# Editing a minibinder against a phage head-tail adaptor

The target is a putative SPP1-family phage head-tail adaptor from Bacillaceae.

Target sequence: MNIGRLKHRISLIEEVQTETTNGFKQKEWVEVKKTWSDIHTYQRSKKVENDKEFEEVTIVFTLRYQTINKNHRIRYQGKDFIIQSVQDKTFEKRFLEVSASEVV

Starting binder: GPKEFIKGLSPEQREKAYEALRELKENPDEDGENPSPENAIRALEKIVASEDPVDAIAYLTDEEQDALVAFAKSQ

Folding the sequences together gives this model.
Amino acid sequence: MNIGRLKHRISLIEEVQTETTNGFKQKEWVEVKKTWSDIHTYQRSKKVENDKEFEEVTIVFTLRYQTINKNHRIRYQGKDFIIQSVQDKTFEKRFLEVSASEVV
Amino acid sequence: GPKEFIKGLSPEQREKAYEALRELKENPDEDGENPSPENAIRALEKIVASEDPVDAIAYLTDEEQDALVAFAKSQ
């Protein structure tokens, strides 16, 4: 596994339910933790939506081993990413590769 | 503190410390929010004991890297 250089500061975010002053329930994504990451961009050939073709980009974040799962999202540079997979490729519990796609 | 720790290093160890600090200072993300002299020293101890000081950064904890980045940017 190429660990890379964990030089990017990213945020792990979680969805929480809050109430407005009027009693309406709402959901928001709030930062629970910052962590250091390496970032790799992978380009996908296409995604079809409403008969239109889009280029989908997958980002792989390399993090130190920690609690992270599909209930988390990643926030980086004002963008949110939905986690698709979390892998400890070496089974050593030292690093994780997290695949994610940008929320548009 | 970490400045005094570096002054006590051998020339070879000091070179390793500066190589890692230079790498961290070039980080484009704005950091330095979690200074800790104790964690910066722990990070430097690991760095100077390594064969490759830049690669050794990945094997710090997040907290040690936070502190070392804060120290590097304060220099």
């Amino acid at each position: 596994m190429n660990i890379g250089r964990l030089k990017h500061r990213i945020s792990l975010i979680e969805e929480v339910q809050t109430e407005t002053t009027n009693g309406f329930k709402q959901k928001e994504w709030v930062e629970v933790k910052k962590t250091w990451s390496d970032i790799h961009t992978y380009q996908r050939s296409k995604k079809v939506e409403n008969d239109k073709e889009f280029e989908e980009v997958t980002i792989v974040f390399t993090l130190r081993y920690q609690t992270i799962n599909k209930n988390h999202r990643i926030r980086y540079q004002g963008k949110d990413f939905i986690i698709q997979s979390v892998q400890d490729k070496t089974f050593e519990k030292r690093f994780l590769e997290v695949s994610a796609s940008e929320v548009v | 503190g970490p400045k005094e720790f570096i002054k006590g290093l051998s020339p070879e160890q000091r070179e390793k410390a500066y190589e890692a600090l230079r790498e961290l200072k070039e980080n484009p993300d704005e950091d330095g929010e979690n200074p800790s002299p104790e964690n910066a020293i722990r990070a430097l101890e690991k760095i100077v004991a390594s064969e490759d000081p830049v690669d050794a950064i990945a094997y710090l904890t997040d907290e040690e890297q936070d502190a070392l980045v804060a120290f590097a940017k304060s220099q």

Every structure and outcome here is a computed prediction, untested by experiment.

## T61D

Binder loop residue T61 only grazes target R64. How would you characterise the outcome of T61D?

Predicted binding is essentially unchanged. The aspartate also just brushes R64, perhaps too loosely for the opposite charges to help. The starting design remains the incumbent, our best so far.

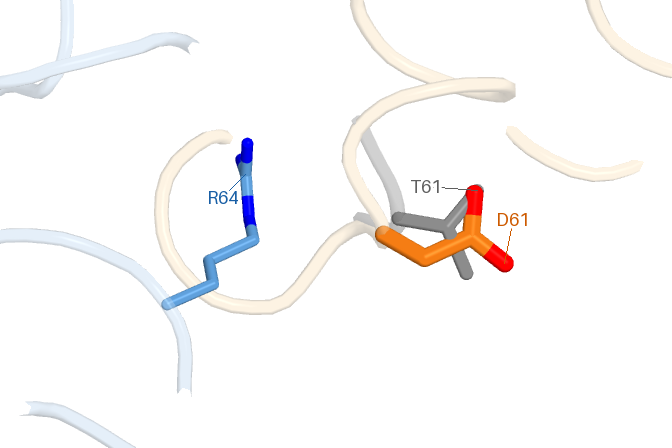
T61D beside target R64, with the old side chain gray, the new one orange and the target residue blue. The close-ups each come from a single predicted structure, whose polar contacts are dashed; some don't hold up in repeat predictions, and the text doesn't count them.

## D31T

Binder D31, also in a loop, makes faint contact with target R9. Can D31T be regarded as beneficial?

No, it is predicted to be inconsequential. Threonine has no steady contact with the target, which suggests that the aspartate contributes little. The incumbent stays.

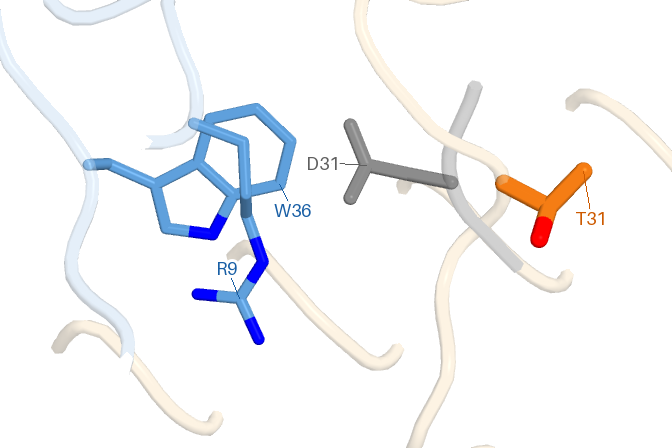
D31T with target R9 and W36.

## D66Y

In binder helix 5, D66 forms a salt bridge with target R9 and a hydrogen bond to target W36, both strand residues. Should D66Y be avoided?

Yes, predicted binding drops sharply, and the mutant is discarded. It cannot be placed reliably on the target, plausibly because a bulky, neutral ring cannot replace a small carboxylate paired with arginine.

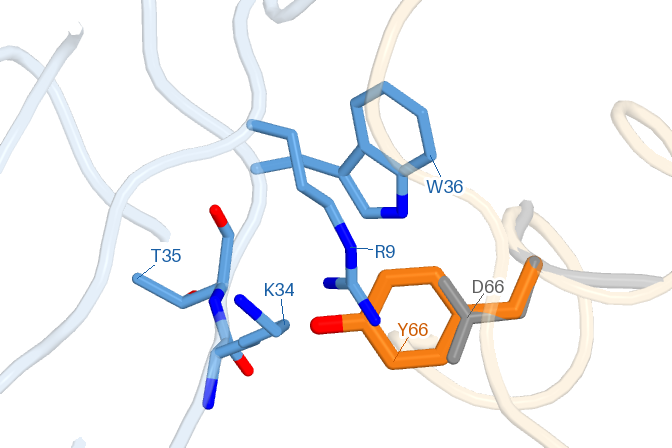
D66Y laid onto the earlier design's pose, with target R9, K34, T35 and W36.

## D31P

Return to binder D31, at the fringe of target R9. Is binding diminished in the D31P mutant?

No, it is predicted to be enhanced, and this mutant becomes the incumbent. Proline only skims target R9 and W36, so contacts do not explain the gain. Threonine removes the same charge without benefit, so proline may instead help by stiffening the loop in a useful shape.

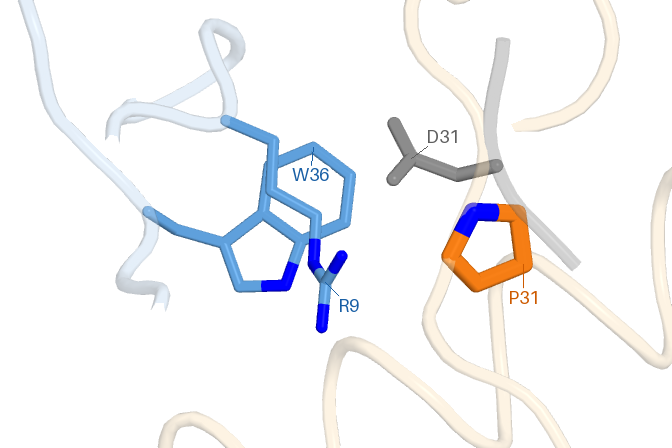
D31P with target R9 and W36.

## N27W

Binder loop residue N27 rests against target K7 and hydrogen-bonds to its backbone. Is there any binding benefit from N27W?

Yes, a predicted benefit, making D31P+N27W the incumbent. Tryptophan gives up the hydrogen bond but lies against target R5 and K7, whose long hydrocarbon stems probably suit a flat ring.

Nearby contacts change too: binder P28, E30 and E33 now meet target K7, R9 and K34 respectively, while binder D29 lets go of target R9 and Y76. The gain may therefore involve the whole loop.

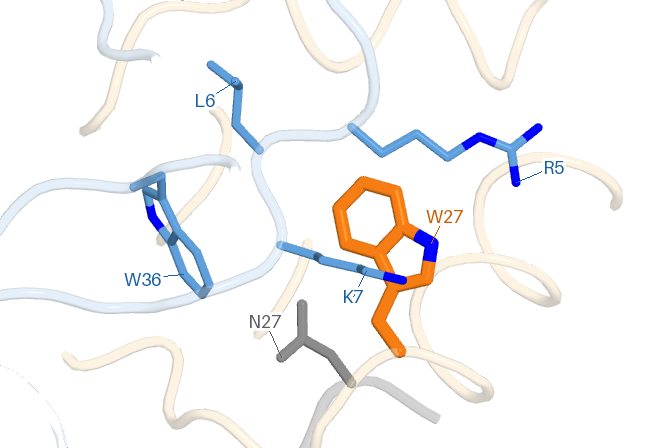
N27W with target R5, L6, K7 and W36.

## D66E

Binder D66 still pairs with target R9 and hydrogen-bonds to target W36. Glutamate keeps the charge and adds a methylene group. How would you characterise the outcome of D66E?

Predicted binding is greatly impaired, so the incumbent stands. The salt bridge survives, but the hydrogen bond goes and the binder shifts. Binder D62 also loses its bond to the backbone of target W36, and binder E33 leaves target K34. Side-chain length apparently matters even when charge is preserved.

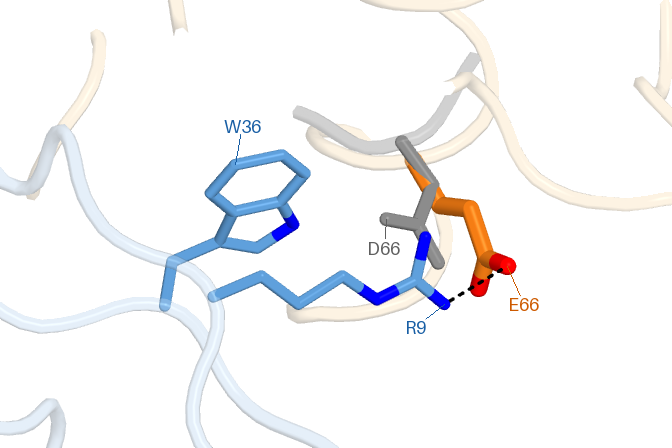
D66E with target R9 and W36.

## D66F

Now phenylalanine replaces binder D66, the partner of target R9 and W36. Can D66F be regarded as beneficial?

No, it is predicted to be highly detrimental and is dropped. No dependable bound arrangement emerges. A ring beside arginine and tryptophan may sound attractive, but this one offers neither the charge nor the hydrogen-bond acceptor that the site seems to need.

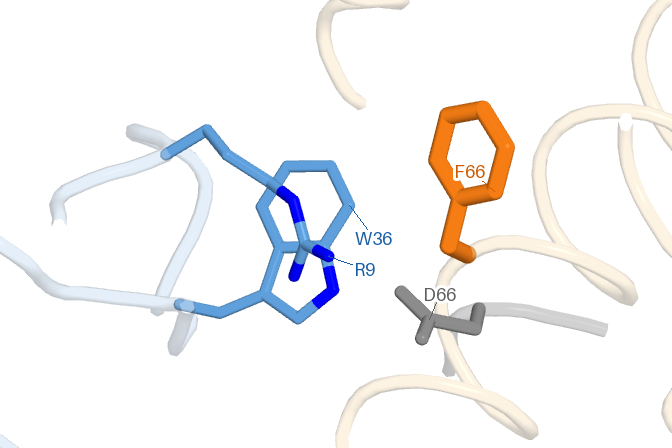
D66F with target R9 and W36.

## L60R

Binder L60, in the loop between helices 4 and 5, hydrogen-bonds to target R64 through its backbone. Should L60R be avoided?

Yes, modelled binding falls steeply, and leucine stays. The backbone bond persists, but the new arginine brings positive charge close to R64, and repulsion probably explains why the binder moves. Binder W27 gains contact with target W36, and binder D29 with target H8 and R9, while binder E30, E33 and V54 part from target R9, K34 and R5.

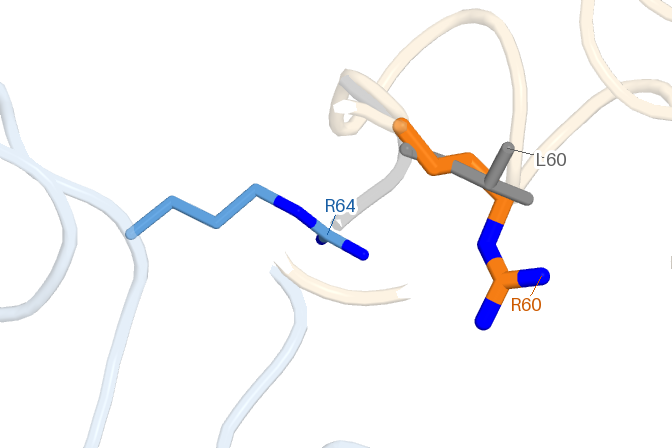
L60R with target R64.

## D62N

In binder helix 5, D62 nestles against target T35 and W36, hydrogen-bonds to T35 and the W36 backbone, and forms a salt bridge with target R64. Is binding diminished in the D62N mutant?

Yes, greatly diminished in the prediction, so the incumbent holds. Asparagine keeps only the interactions with T35, and binder E33 loses touch with target K34. Since the amide is nearly the size of the acid, the likely cause is the missing charge and altered hydrogen bonding.

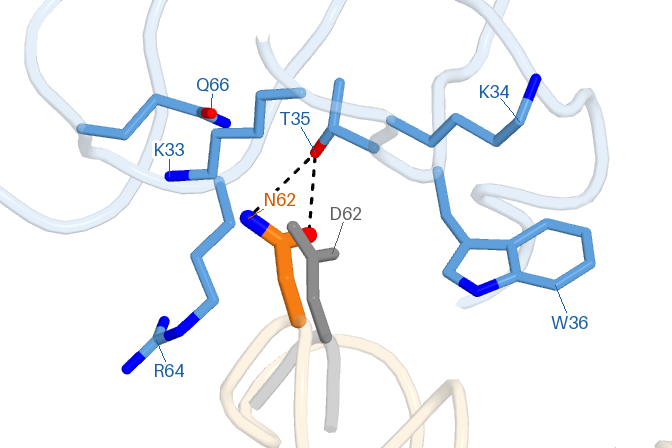
D62N with target K33, K34, T35, W36, R64 and Q66.

## D66Q

Glutamine puts a polar amide where binder D66 engages target R9 and W36. Is there any binding benefit from D66Q?

None. It is a severe predicted liability and is left behind. The mutant's position on the target is uncertain. Being both longer and neutral, glutamine probably combines glutamate's poor fit with loss of the salt bridge.

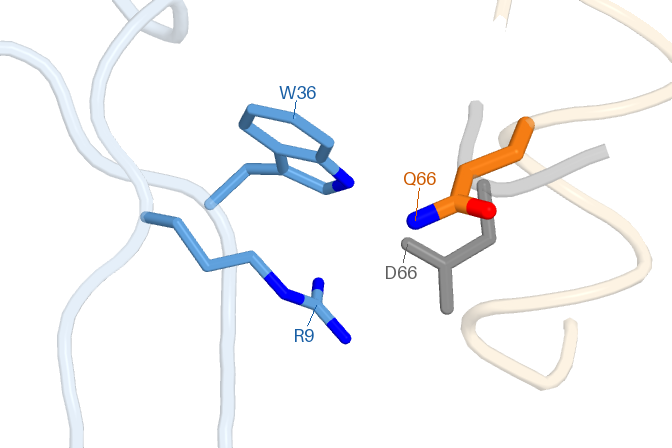
D66Q with target R9 and W36.

## W27Y

The incumbent's W27 lies along target R5 and K7. How would you characterise the outcome of W27Y?

Predicted binding improves, and the incumbent becomes D31P+N27Y, written relative to the start. Tyrosine keeps the contact with K7 but not R5, and binder E33 leaves target K34. These losses do not explain the improvement, though the smaller ring may sit more comfortably against K7.

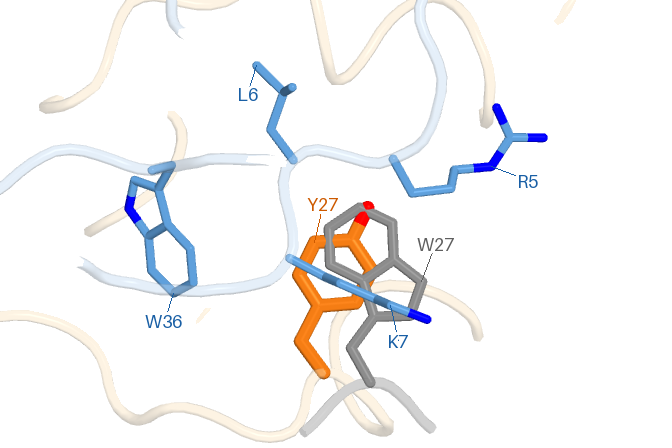
W27Y with target R5, L6, K7 and W36.

## V54E

In binder helix 4, V54 leans on R5 in a target loop. Can V54E, which offers that arginine an opposite charge, be regarded as beneficial?

No, it is predicted to be strongly detrimental, and valine is kept. With no trustworthy placement of the mutant, the reason is tentative: the site may need compact, nonpolar packing more than another charge.

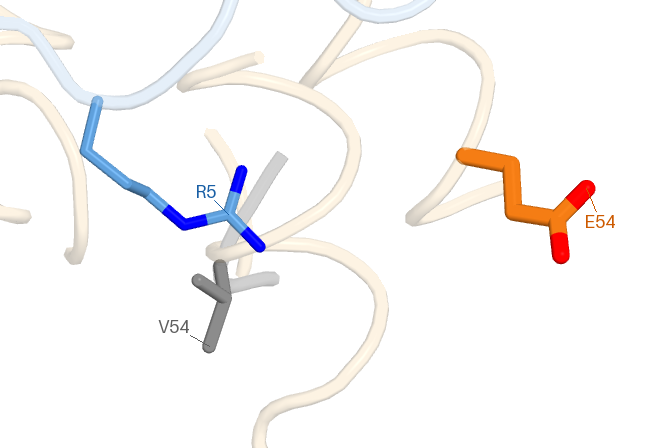
V54E laid onto the earlier design's pose, with target R5.

## Y27R

Binder Y27 sits against target K7. Should Y27R be avoided?

Yes, predicted binding drops a long way, so tyrosine stays. Arginine retains the K7 contact and hydrogen-bonds to the backbone of target R5 and L6, while binder Y59 gains contact with target I3. The added contacts do not account for the drop. Losing the ring and placing positive charge near R5 and K7 may outweigh them.

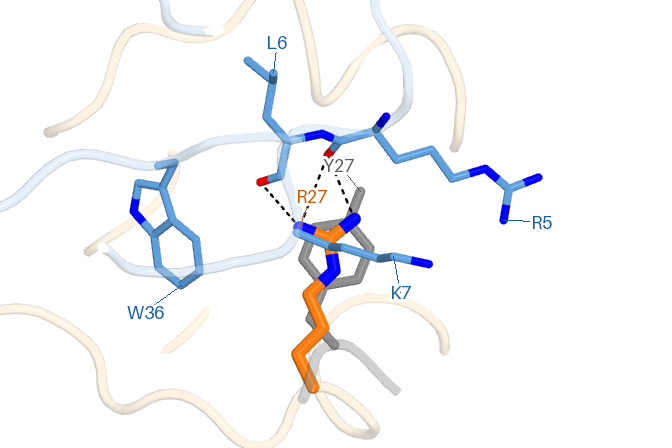
Y27R with target R5, L6, K7 and W36.

## D55N

Binder D55, in helix 4, forms a salt bridge with target R5 in the starting design but has no consistent target partner in the incumbent. Is binding diminished in the D55N mutant?

No, predicted binding is about the same, and the incumbent is retained. Asparagine just reaches target I3. The charge at this position seems dispensable in the present background.

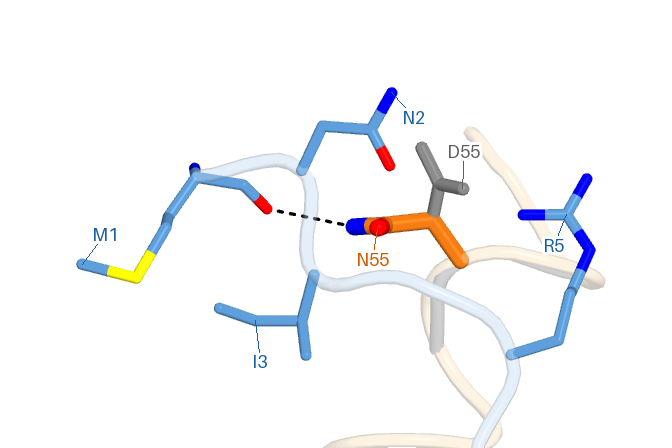
D55N with target M1, N2, I3 and R5.

## D66E on D31P+N27Y

With tyrosine at binder position 27, binder D66 keeps its salt bridge to target R9 and its hydrogen bond to target W36. Is there any binding benefit from D66E now?

None. It is again a major predicted liability and is rejected. This time the bound arrangement itself is in doubt. The longer acid appears to fit poorly with either ring at position 27.

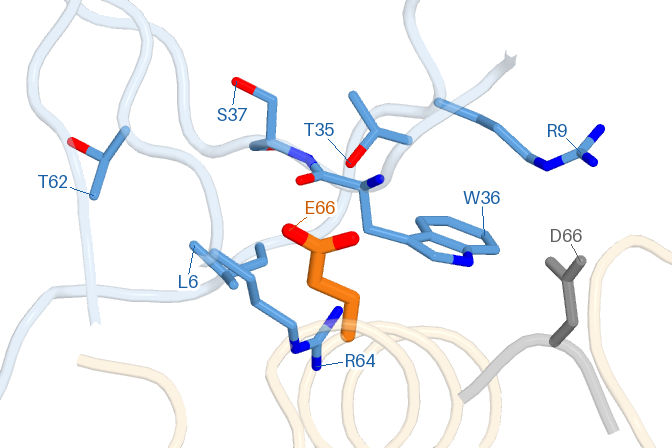
D66E laid onto the earlier design's pose, with target residues including R9, T35, W36 and R64.

## T61S

Binder T61 still makes only glancing contact with target R64. How would you characterise the outcome of T61S, which removes a methyl group?

Modelled binding is practically unchanged, and the incumbent stays. Serine touches R64 just as lightly. Together with T61D, this suggests that the side chain does little at the interface.

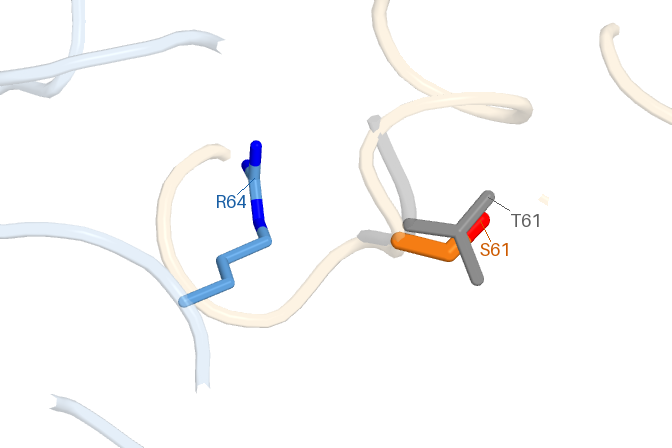
T61S with target R64.

## D62N on D31P+N27Y

Binder D62 continues to engage target T35, W36 and R64. Can D62N be regarded as beneficial in this background?

No, it is again predicted to be very detrimental, and aspartate is kept. The mutant's placement is too uncertain to read contacts from, but the repeated result supports a need for negative charge beside R64.

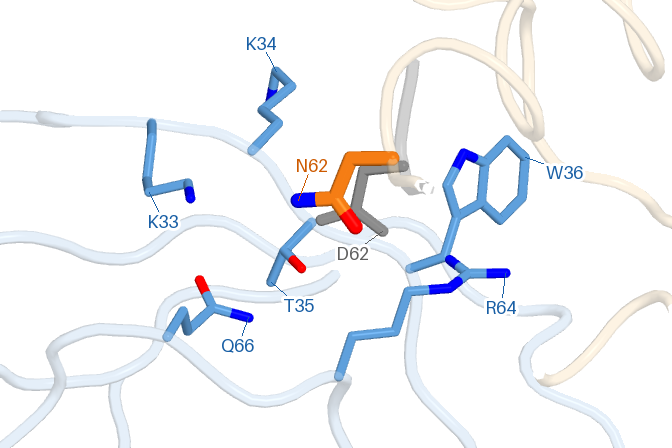
D62N laid onto the earlier design's pose, with target K33, K34, T35, W36, R64 and Q66.

## D31P+N27Y and what the target wants

The best design overall is D31P+N27Y. It is predicted to bind far better than the start, and its interface is modelled with confidence.

Final binder: GPKEFIKGLSPEQREKAYEALRELKEYPDEPGENPSPENAIRALEKIVASEDPVDAIAYLTDEEQDALVAFAKSQ

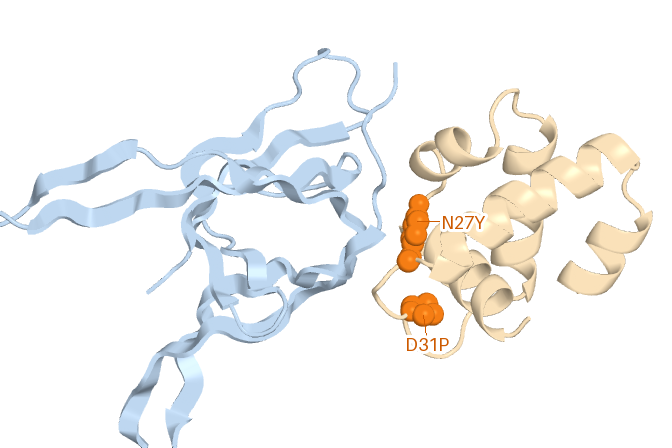
The whole final complex, with the target pale blue, the binder pale orange and the side chains changed by D31P+N27Y as orange spheres.

The predictions favor short acids in binder helix 5: D62 facing target T35, W36 and R64, and D66 facing target R9 and W36. Every replacement tried at either position is far worse. Nearby, binder Q65 and V69 lie against target W36, while the backbone of binder I57, A58 and L60 hydrogen-bonds to target R64. Binder A58 and Y59 cover target F95. The final model also pairs binder E23 with target R5, and binder D29 with target H8, R9 and Y76. Of these supporting residues, only L60 is tested by an edit.

Elsewhere on the binder, the predictions favor an aromatic ring at 27 against target K7, with tyrosine preferred to tryptophan, along with proline at 31 and a compact, nonpolar valine at 54. Positions 55 and 61 tolerate the edits tried without gaining from them. The predictions argue against arginine at 27 or 60, near the target's own positive charges, against glutamate at 54, and against neutralising D62 or enlarging D66.